# Recognition of an Amycolatopsis DUF4279 protein by a nanobody

The target was a DUF4279 domain-containing protein from Amycolatopsis. Its binding site lay across a set of strands and the neighboring loops, where aromatic and other nonpolar side chains alternated with charged ones.

Target sequence: MGEIDYRTQGSWAKVSLRVPLGALSLEQVERIVGRPTDLDGRGRPSDHWWIVDFYGKEGESLERQLDLLAEMICTYREGLIEVGRQADGINVFIGWEPRRGQDSVGFDANLISSLAEIGGRIILDIMTDDCDHDCESIS

Starting nanobody (VHH) sequence: EVQLVESGGGLVQAGGSLRLSCAASGSDFSPDFMGWYRQAPGKQRVVVASIYSDGVTYYSNSVKGRFTISRDNAKNTVYLQMNSLKPEDTAVYYCWLRTFDLEQYWGQGTQVTVSS

Folding the sequences together gives this model.
């Protein structure tokens, strides 16, 4: 029997920090935070968000992306606090395909405190695979 | 209100291809996350593929390399190119979207049947 290749069986994660545009324009958010928006997949600014993506080309783990998020919040703390007061919220979007069977993610106290301080919330988009038994058997 | 209209389903032999389309319409909505779910008889509805407005994609392991999701933001339309179809791909395929305001909408579904 061949070994299961866990690299191909779902450890996909995408973390982003997003500020909705509307109450503040993109230029206003960039100025207040002190950081330009990341570009969307078409190579241009989003019409709807100021964005920081933590998903890298190499498929960083969920845990690594959360560490990067915490570092980013620390770096831009004062600007993010101010944006959190003025915008219609700050959202952490987490798209996550857990490993099969059982998986977990932890949020440490530093990240939780940082999110509370900037008025951030977490939106967790969990992806479930529909081939639980057949894919697991390597058929 | 937002309405989702799927098209492109049908009957196809194993190894064949289908292309699903889903057009979203309505007033005062801003689609962000669009995708396809499927539900086989007696099974729960599960994700097949998703695409954010910025073009980042997700594929379930069962369809990676065979299916391709894309979207046309100007038309609020999402597509699913399904190649190398297998009998286990037989399901009702539902279009789904989430707006930037976190509201979710589902299509009525389109049947895909893959005969062996």
């Amino acid at each position: 029997m061949g070994e299961i290749d866990y690299r191909t069986q779902g450890s996909w994660a995408k973390v982003s920090l997003r500020v909705p545009l509307g109450a503040l324009s993109l230029e206003q958010v960039e100025r207040i935070v002190g950081r330009p928006t990341d570009l969307d997949g078409r190579g241009r600014p989003s019409d709807h968000w100021w964005i920081v993506d933590f998903y890298g080309k190499e498929g960083e783990s969920l845990e690594r992306q959360l560490d990067l998020l915490a570092e980013m919040i620390c770096t831009y703390r004062e600007g993010l606090i101010e944006v959190g007061r003025q915008a219609d919220g700050i959202n952490v979007f987490i798209g996550w395909e857990p490993r099969r069977g059982q998986d977990s993610v932890g949020f440490d106290a530093n990240l939780i405190s940082s999110l509370a301080e900037i008025g951030g919330r977490i939106i967790l988009d969990i992806m479930t695979d529909d081939c639980d038994h057949d894919c697991e058997s390597i058929s | 209100e937002v309405q989702l209209v799927e098209s492109g389903g049908g009957l196809v032999q194993a190894g064949g291809s289908l292309r699903l389309s889903c057009a979203a319409s309505g007033s005062d909505f801003s689609p962000d996350f669009m995708g396809w779910y499927r539900q086989a008889p007696g099974k729960q509805r599960v994700v097949v593929a998703s695409i954010y407005s910025d073009g980042v994609t997700y594929y379930s392991n069962s369809v990676k390399g065979r299916f391709t999701i894309s979207r046309d933001n100007a038309k609020n339309t999402v597509y699913l190119q399904m190649n190398s179809l297998k009998p286990e791909d037989t399901a009702v395929y539902y279009c789904w979207l989430r707006t930037f305001d976190l509201e979710q909408y589902w299509g009525q579904g389109t049947q895909v049947t893959v005969s062996s």

Residues are numbered sequentially along each chain, without an antibody numbering scheme. All structures and binding effects were computed, and none was tested by experiment.

Initially, binder Y52 and Y58 in CDR2 lay against the strands, with Y52 hydrogen-bonded to target D125. Salt bridges joined binder D32 and D54 to target R18, binder R98 to target D125, and binder R38 to target D130. Each candidate was built from, and compared with, the best design so far, called the incumbent.

## S to D at position 30, Y to F at position 58

Together, these substitutions were predicted to improve binding, and the candidate became the incumbent. In CDR1, S30 had only grazed target H48, whereas D30 hydrogen-bonded to it and also met target W49. In CDR2, F58 kept target E97 and M127 but left W12. The carboxylate may have anchored CDR1, although the binder also shifted and neither substitution was tested alone.

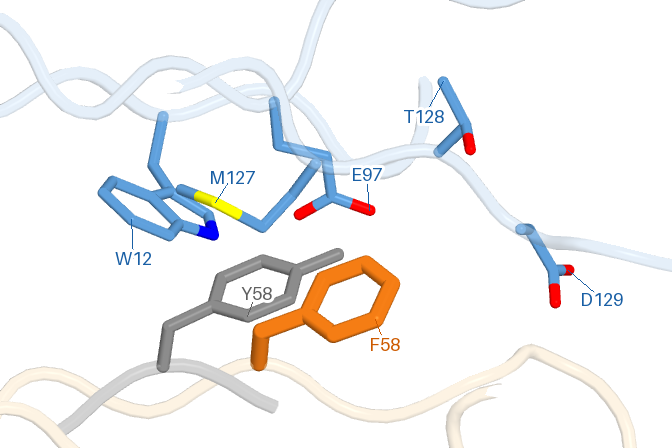
Y to F at position 58, with the old side chain in gray, the new in orange, and target residues including W12, E97 and M127 in blue. These views use one predicted model apiece and draw its polar contacts as dashes; some don't hold up in repeat predictions, and the text doesn't count them.

## F to L at position 100

Predicted affinity fell with leucine at this CDR3 position, so F100 stayed. The phenyl ring had rested against target R18, W49 and I51, and leucine no longer reached I51. A new contact between binder D101 and target W49 apparently did not compensate for the smaller side chain.

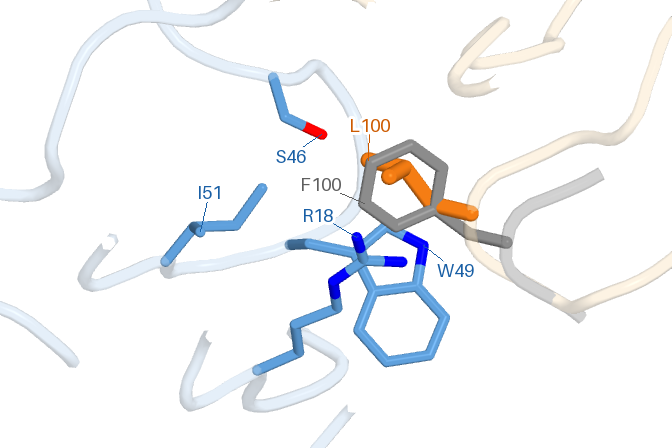
F to L at position 100, near target R18, W49 and I51.

## D to H at position 54, L to N at position 102

The calculation strongly disfavored this pair, and it was dropped. Binder D54 in CDR2 had been forming a salt bridge with target K14, while L102 in CDR3 touched target I123. The candidate could not be placed reliably, so the loss of charge pairing and nonpolar packing was only a possible explanation.

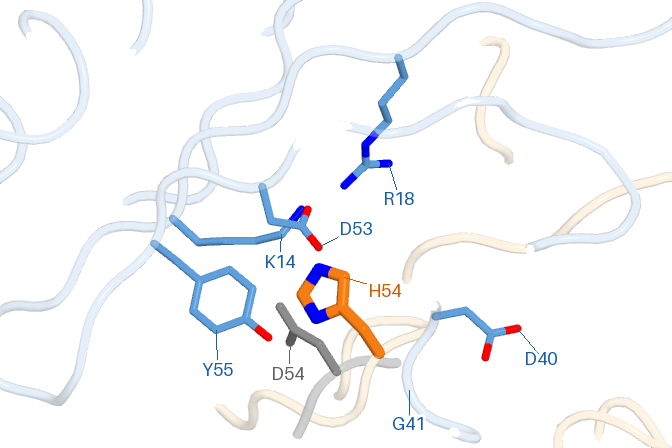
D to H at position 54, with target K14, R18, D53 and Y55.

## Y to W at position 52, F to L at position 100

This candidate was expected to reduce affinity greatly and was discarded. Binder Y52 had nestled among target W12, K14, F93 and M127 while hydrogen-bonding to D125. No dependable binding geometry emerged for the variant. Since L100 alone had cost less, the bulky indole, which lacks tyrosine's hydroxyl, probably added to the penalty.

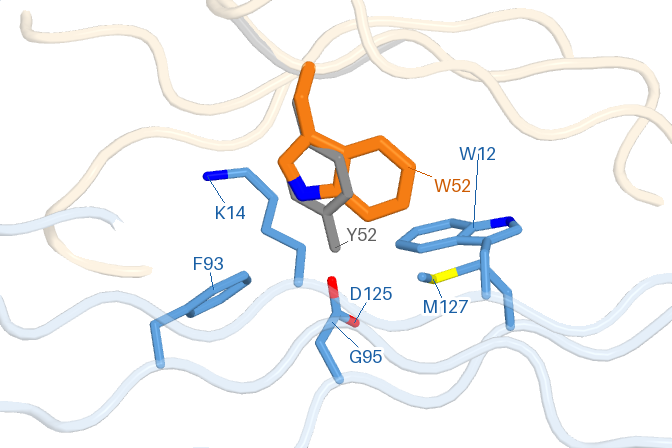
Y to W at position 52, overlaid on the incumbent's pose among target W12, K14, F93, D125 and M127.

## F to I at position 58

Isoleucine was predicted to impair binding severely, and F58 was retained. The ring had lain against target E97 and M127. A shorter, branched side chain may have covered that surface poorly, but the modeled complex was too uncertain to show its contacts.

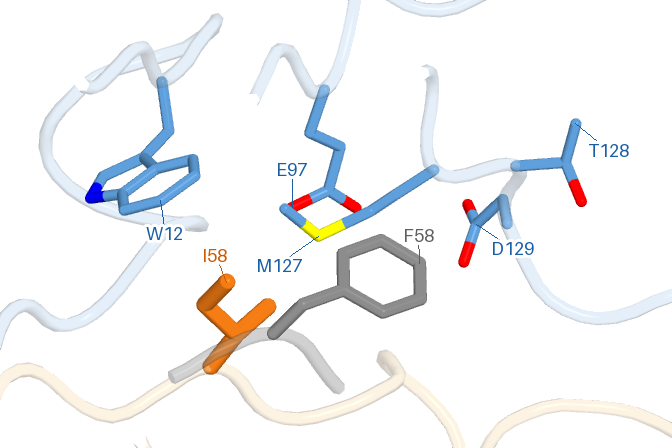
F to I at position 58, beside target W12, E97 and M127.

## D to G at position 28

Predicted affinity was essentially unchanged by glycine, and the incumbent kept D28. Both residues merely brushed target H48 from CDR1, suggesting that the side chain contributed little. A backbone hydrogen bond appeared between binder V47 and target D130 without evident benefit.

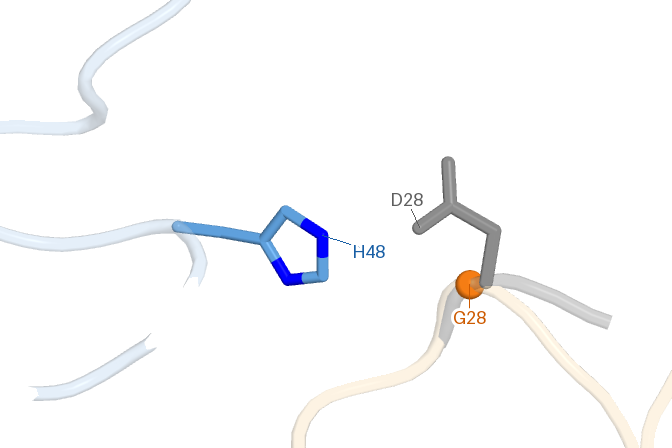
D to G at position 28, near target H48.

## Y to W at position 52, F to Y at position 58

These aromatic exchanges were disfavored by the calculation and set aside. Binder Y58 regained target W12 and hydrogen-bonded to E97, but binder W52 lacked tyrosine's contacts with target F93 and D125. The nanobody also moved, separating its D30 from target W49. The losses seemed to outweigh the gains, though each substitution's share was unresolved.

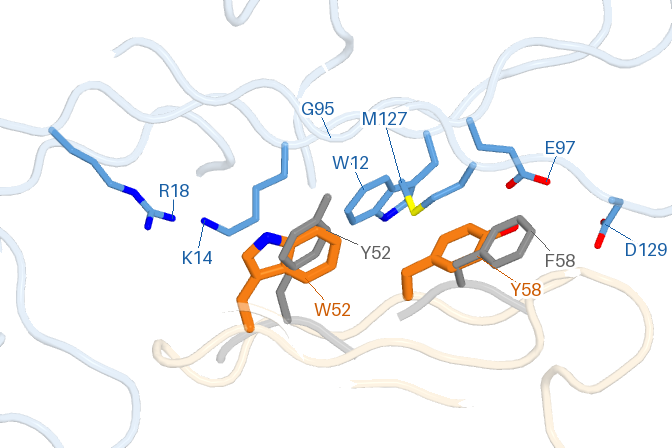
Y to W at position 52 and F to Y at position 58, with target W12, K14, E97 and M127.

## V to F at position 56, Q to E at position 104

Predicted affinity rose sharply, and both substitutions entered the incumbent. In CDR2, V56 had touched target W12 and Y55; F56 kept these and extended to Y6, R7 and K14. Backbone hydrogen bonds also formed between binder D54 and target R7, and between binder V47 and target D130. Position 104 in CDR3 made no persistent contact with either side chain, leaving the broad phenyl ring as the likelier contributor.

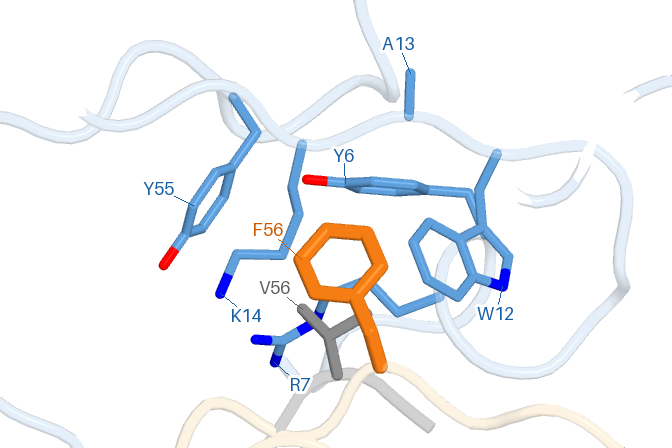
V to F at position 56, among target Y6, R7, W12, K14 and Y55.

## D to E at position 32, D to W at position 54

The pair was expected to reduce affinity and was not kept. In CDR1, E32 preserved the salt bridge to target R18 and reached F93. Binder W54 lay against target K14, R18, D40 and G41, but gave up aspartate's salt bridge to K14 and hydrogen bonds to R7 and Y55. In the shifted complex, binder Y52 also lost its bond to target D125. Added packing appeared a poor exchange for these polar links.

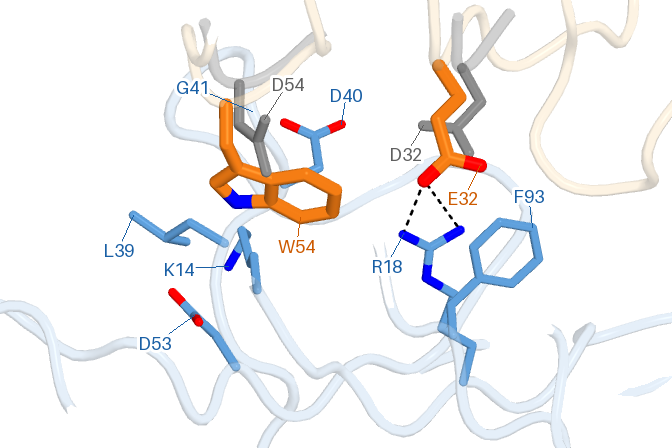
D to W at position 54 and D to E at position 32, with target K14, R18, D40 and F93.

## Y to K at position 59

Lysine at this CDR2 position was strongly disfavored by the calculation, and the incumbent stood. Binder Y59 had no lasting target contact, whereas K59 formed a salt bridge with target E3. However, binder D30, D54 and F56 lost links to target W49, R7 and Y6, respectively. Tyrosine may have supported the loop's shape, or the new charge pair may have displaced the target's N-terminal segment.

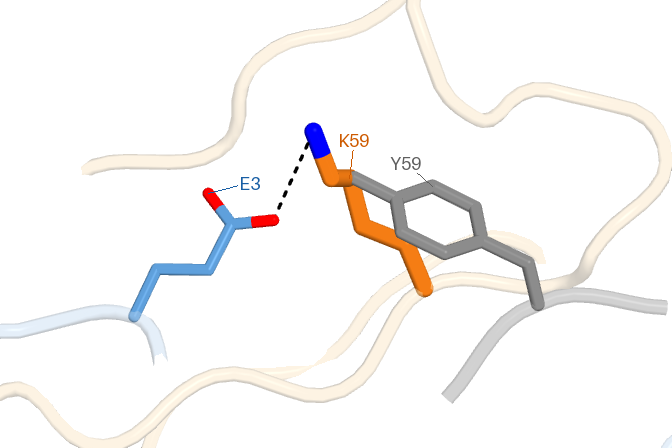
Y to K at position 59, with target E3.

## F to V at position 56

Restoring valine was predicted to impair binding, so F56 remained. The smaller residue retreated to target W12 and Y55, and binder D54 and T57 lost their backbone hydrogen bonds with target R7. Because binder E104 was still present, this comparison isolated a benefit of the ring, plausibly from holding the target's short N-terminal helix against CDR2.

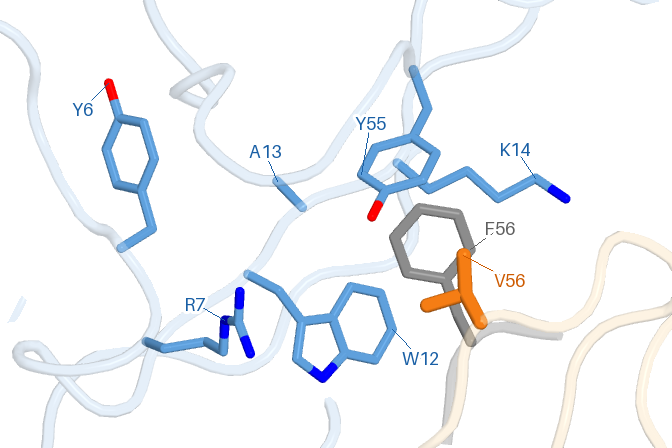
F to V at position 56, beside target Y6, R7, W12, K14 and Y55.

## F to V at position 56, F to L at position 58

With both rings removed, predicted affinity fell steeply, and the candidate was rejected. The binder shifted, leaving its V56 without a stable partner. Binder L58 touched target W12 and M127, whereas F58 had by then spanned target E97, M127, T128 and D129. The penalty exceeded that of V56 alone, again suggesting a need for a ring at position 58.

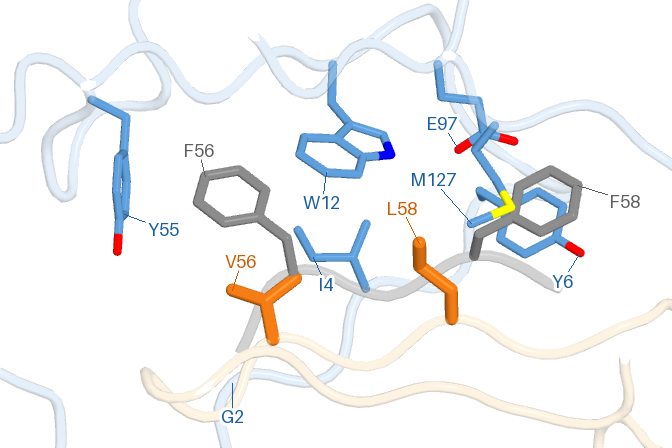
F to L at position 58 and F to V at position 56, with target Y6, W12, Y55, E97 and M127.

## R to Q at position 98

Glutamine in CDR3 was expected to reduce affinity markedly and was not adopted. Binder R98 had formed a salt bridge with target D125, which a shorter, neutral amide cannot reproduce. That loss was the probable cause, although the variant had no reliable placement on the target.

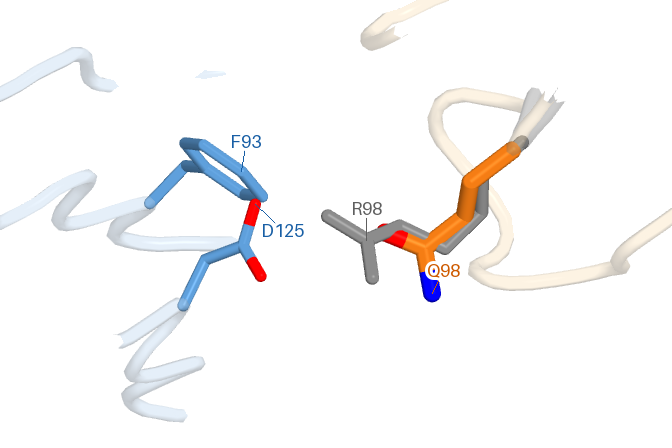
R to Q at position 98, overlaid on the incumbent's pose beside target F93 and D125.

## F to I at position 56, F to L at position 100

These aliphatic replacements were heavily disfavored by the calculation, and neither was carried forward. Binder I56, like valine, reached only target W12 and Y55, while binder L100 again missed target I51. As the nanobody moved, its D30 and Y52 lost hydrogen bonds to target W49 and D125, respectively. Hydrophobicity alone seemed insufficient without the reach of the rings.

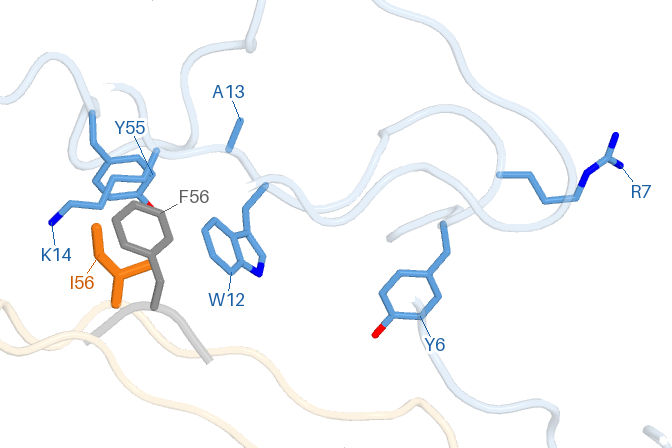
F to I at position 56, near target Y6, R7, W12, K14 and Y55.

## F to L at position 33

Leucine at this CDR1 position was predicted to improve binding, and the candidate replaced the incumbent. Both the old and new side chains rested against target M127, so the contacts did not explain the gain. A better steric fit for the smaller residue was one possibility.

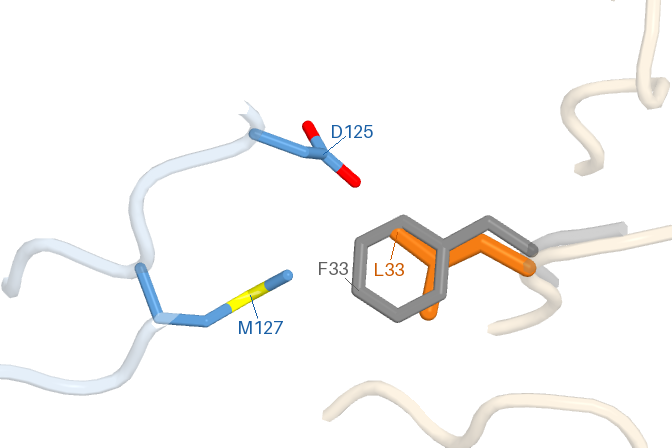
F to L at position 33, beside target D125 and M127.

## Y to M at position 52, T to M at position 57

Predicted affinity fell sharply with these CDR2 methionines, and both were discarded. Binder M52 kept target W12 and F93 but lost K14, M127 and the hydrogen bond to D125. Binder M57 retained a backbone hydrogen bond with target W12 but lacked threonine's main-chain pairing with target R7. Binder D54 and F56 also lost their links to R7, suggesting a wider loosening of the loop's hold.

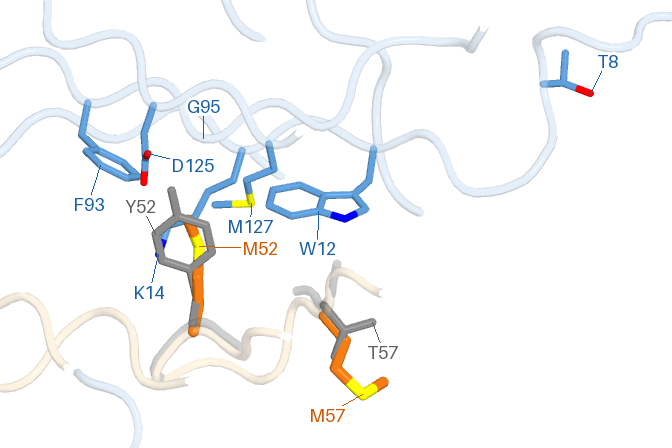
Y to M at position 52 and T to M at position 57, with target W12, K14, F93, D125 and M127.

## Y to D at position 52, G to Y at position 55

This CDR2 pair was predicted to impair binding greatly, leaving the incumbent in place. Binder D52 gained a salt bridge to target K14 but surrendered tyrosine's packing and its bond to target D125. Binder G55 had skimmed target R7 and T8, and its replacement only skimmed target R42. The new charge pair apparently could not replace a well-enclosed ring, though removing glycine may also have strained the loop.

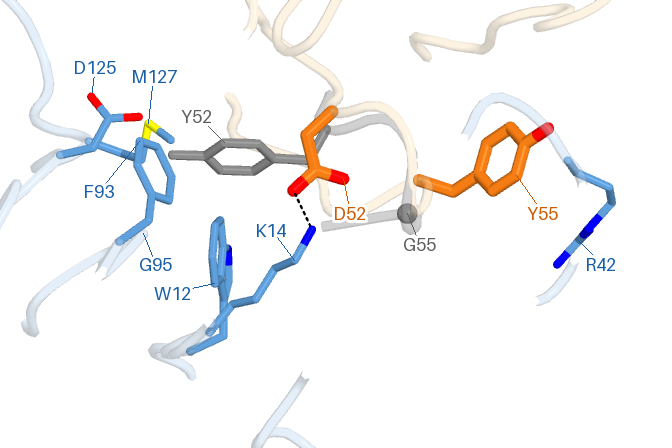
Y to D at position 52 and G to Y at position 55, with target K14, R42, F93 and D125.

## The resulting design and the target's preferences

The best design overall combined S to D at position 30, F to L at position 33, V to F at position 56, Y to F at position 58 and Q to E at position 104. The calculation strongly favored it over the starting nanobody, and its interface was modeled with confidence.

Final sequence: EVQLVESGGGLVQAGGSLRLSCAASGSDFDPDLMGWYRQAPGKQRVVVASIYSDGFTFYSNSVKGRFTISRDNAKNTVYLQMNSLKPEDTAVYYCWLRTFDLEEYWGQGTQVTVSS

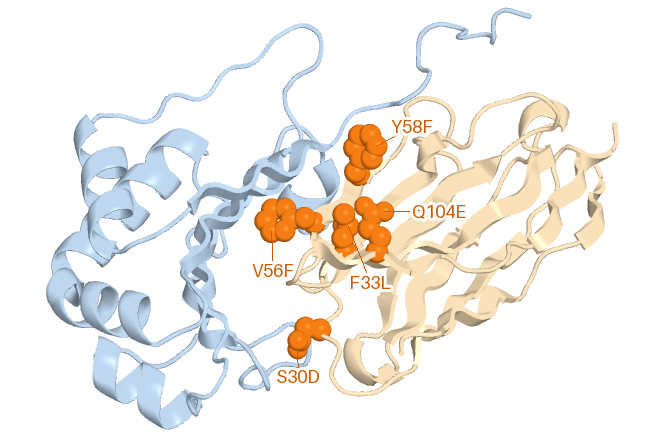
The whole final complex, with the target in pale blue, the binder in pale orange and side chains differing from the start as orange spheres.

The predictions favored an interface carried by aromatic side chains in CDR2. Binder F56 spanned the target's N-terminal helix and W12, F58 covered target E97 and M127, and Y52 combined packing with a hydrogen bond to target D125. In CDR3, F100 reached target I51 where leucine could not. The preference for rings was local, since leucine was favored over phenylalanine at position 33.

Around this core, the favored design placed complementary charges: binder R98 against target D125, D54 against target K14, and D32 against target R18. Binder D30 added hydrogen bonds to target H48 and W49, and the backbone of binder T57 paired with target R7.

The predictions argued most directly against smaller aliphatic residues at binder positions 56, 58 and 100, neutral glutamine at 98, and lysine at 59. Every candidate that replaced binder Y52 or D54 was also disfavored, although each carried a second substitution. On this surface, a new salt bridge or extra packing was not predicted to pay when it disrupted the established network of aromatic contacts and hydrogen bonds.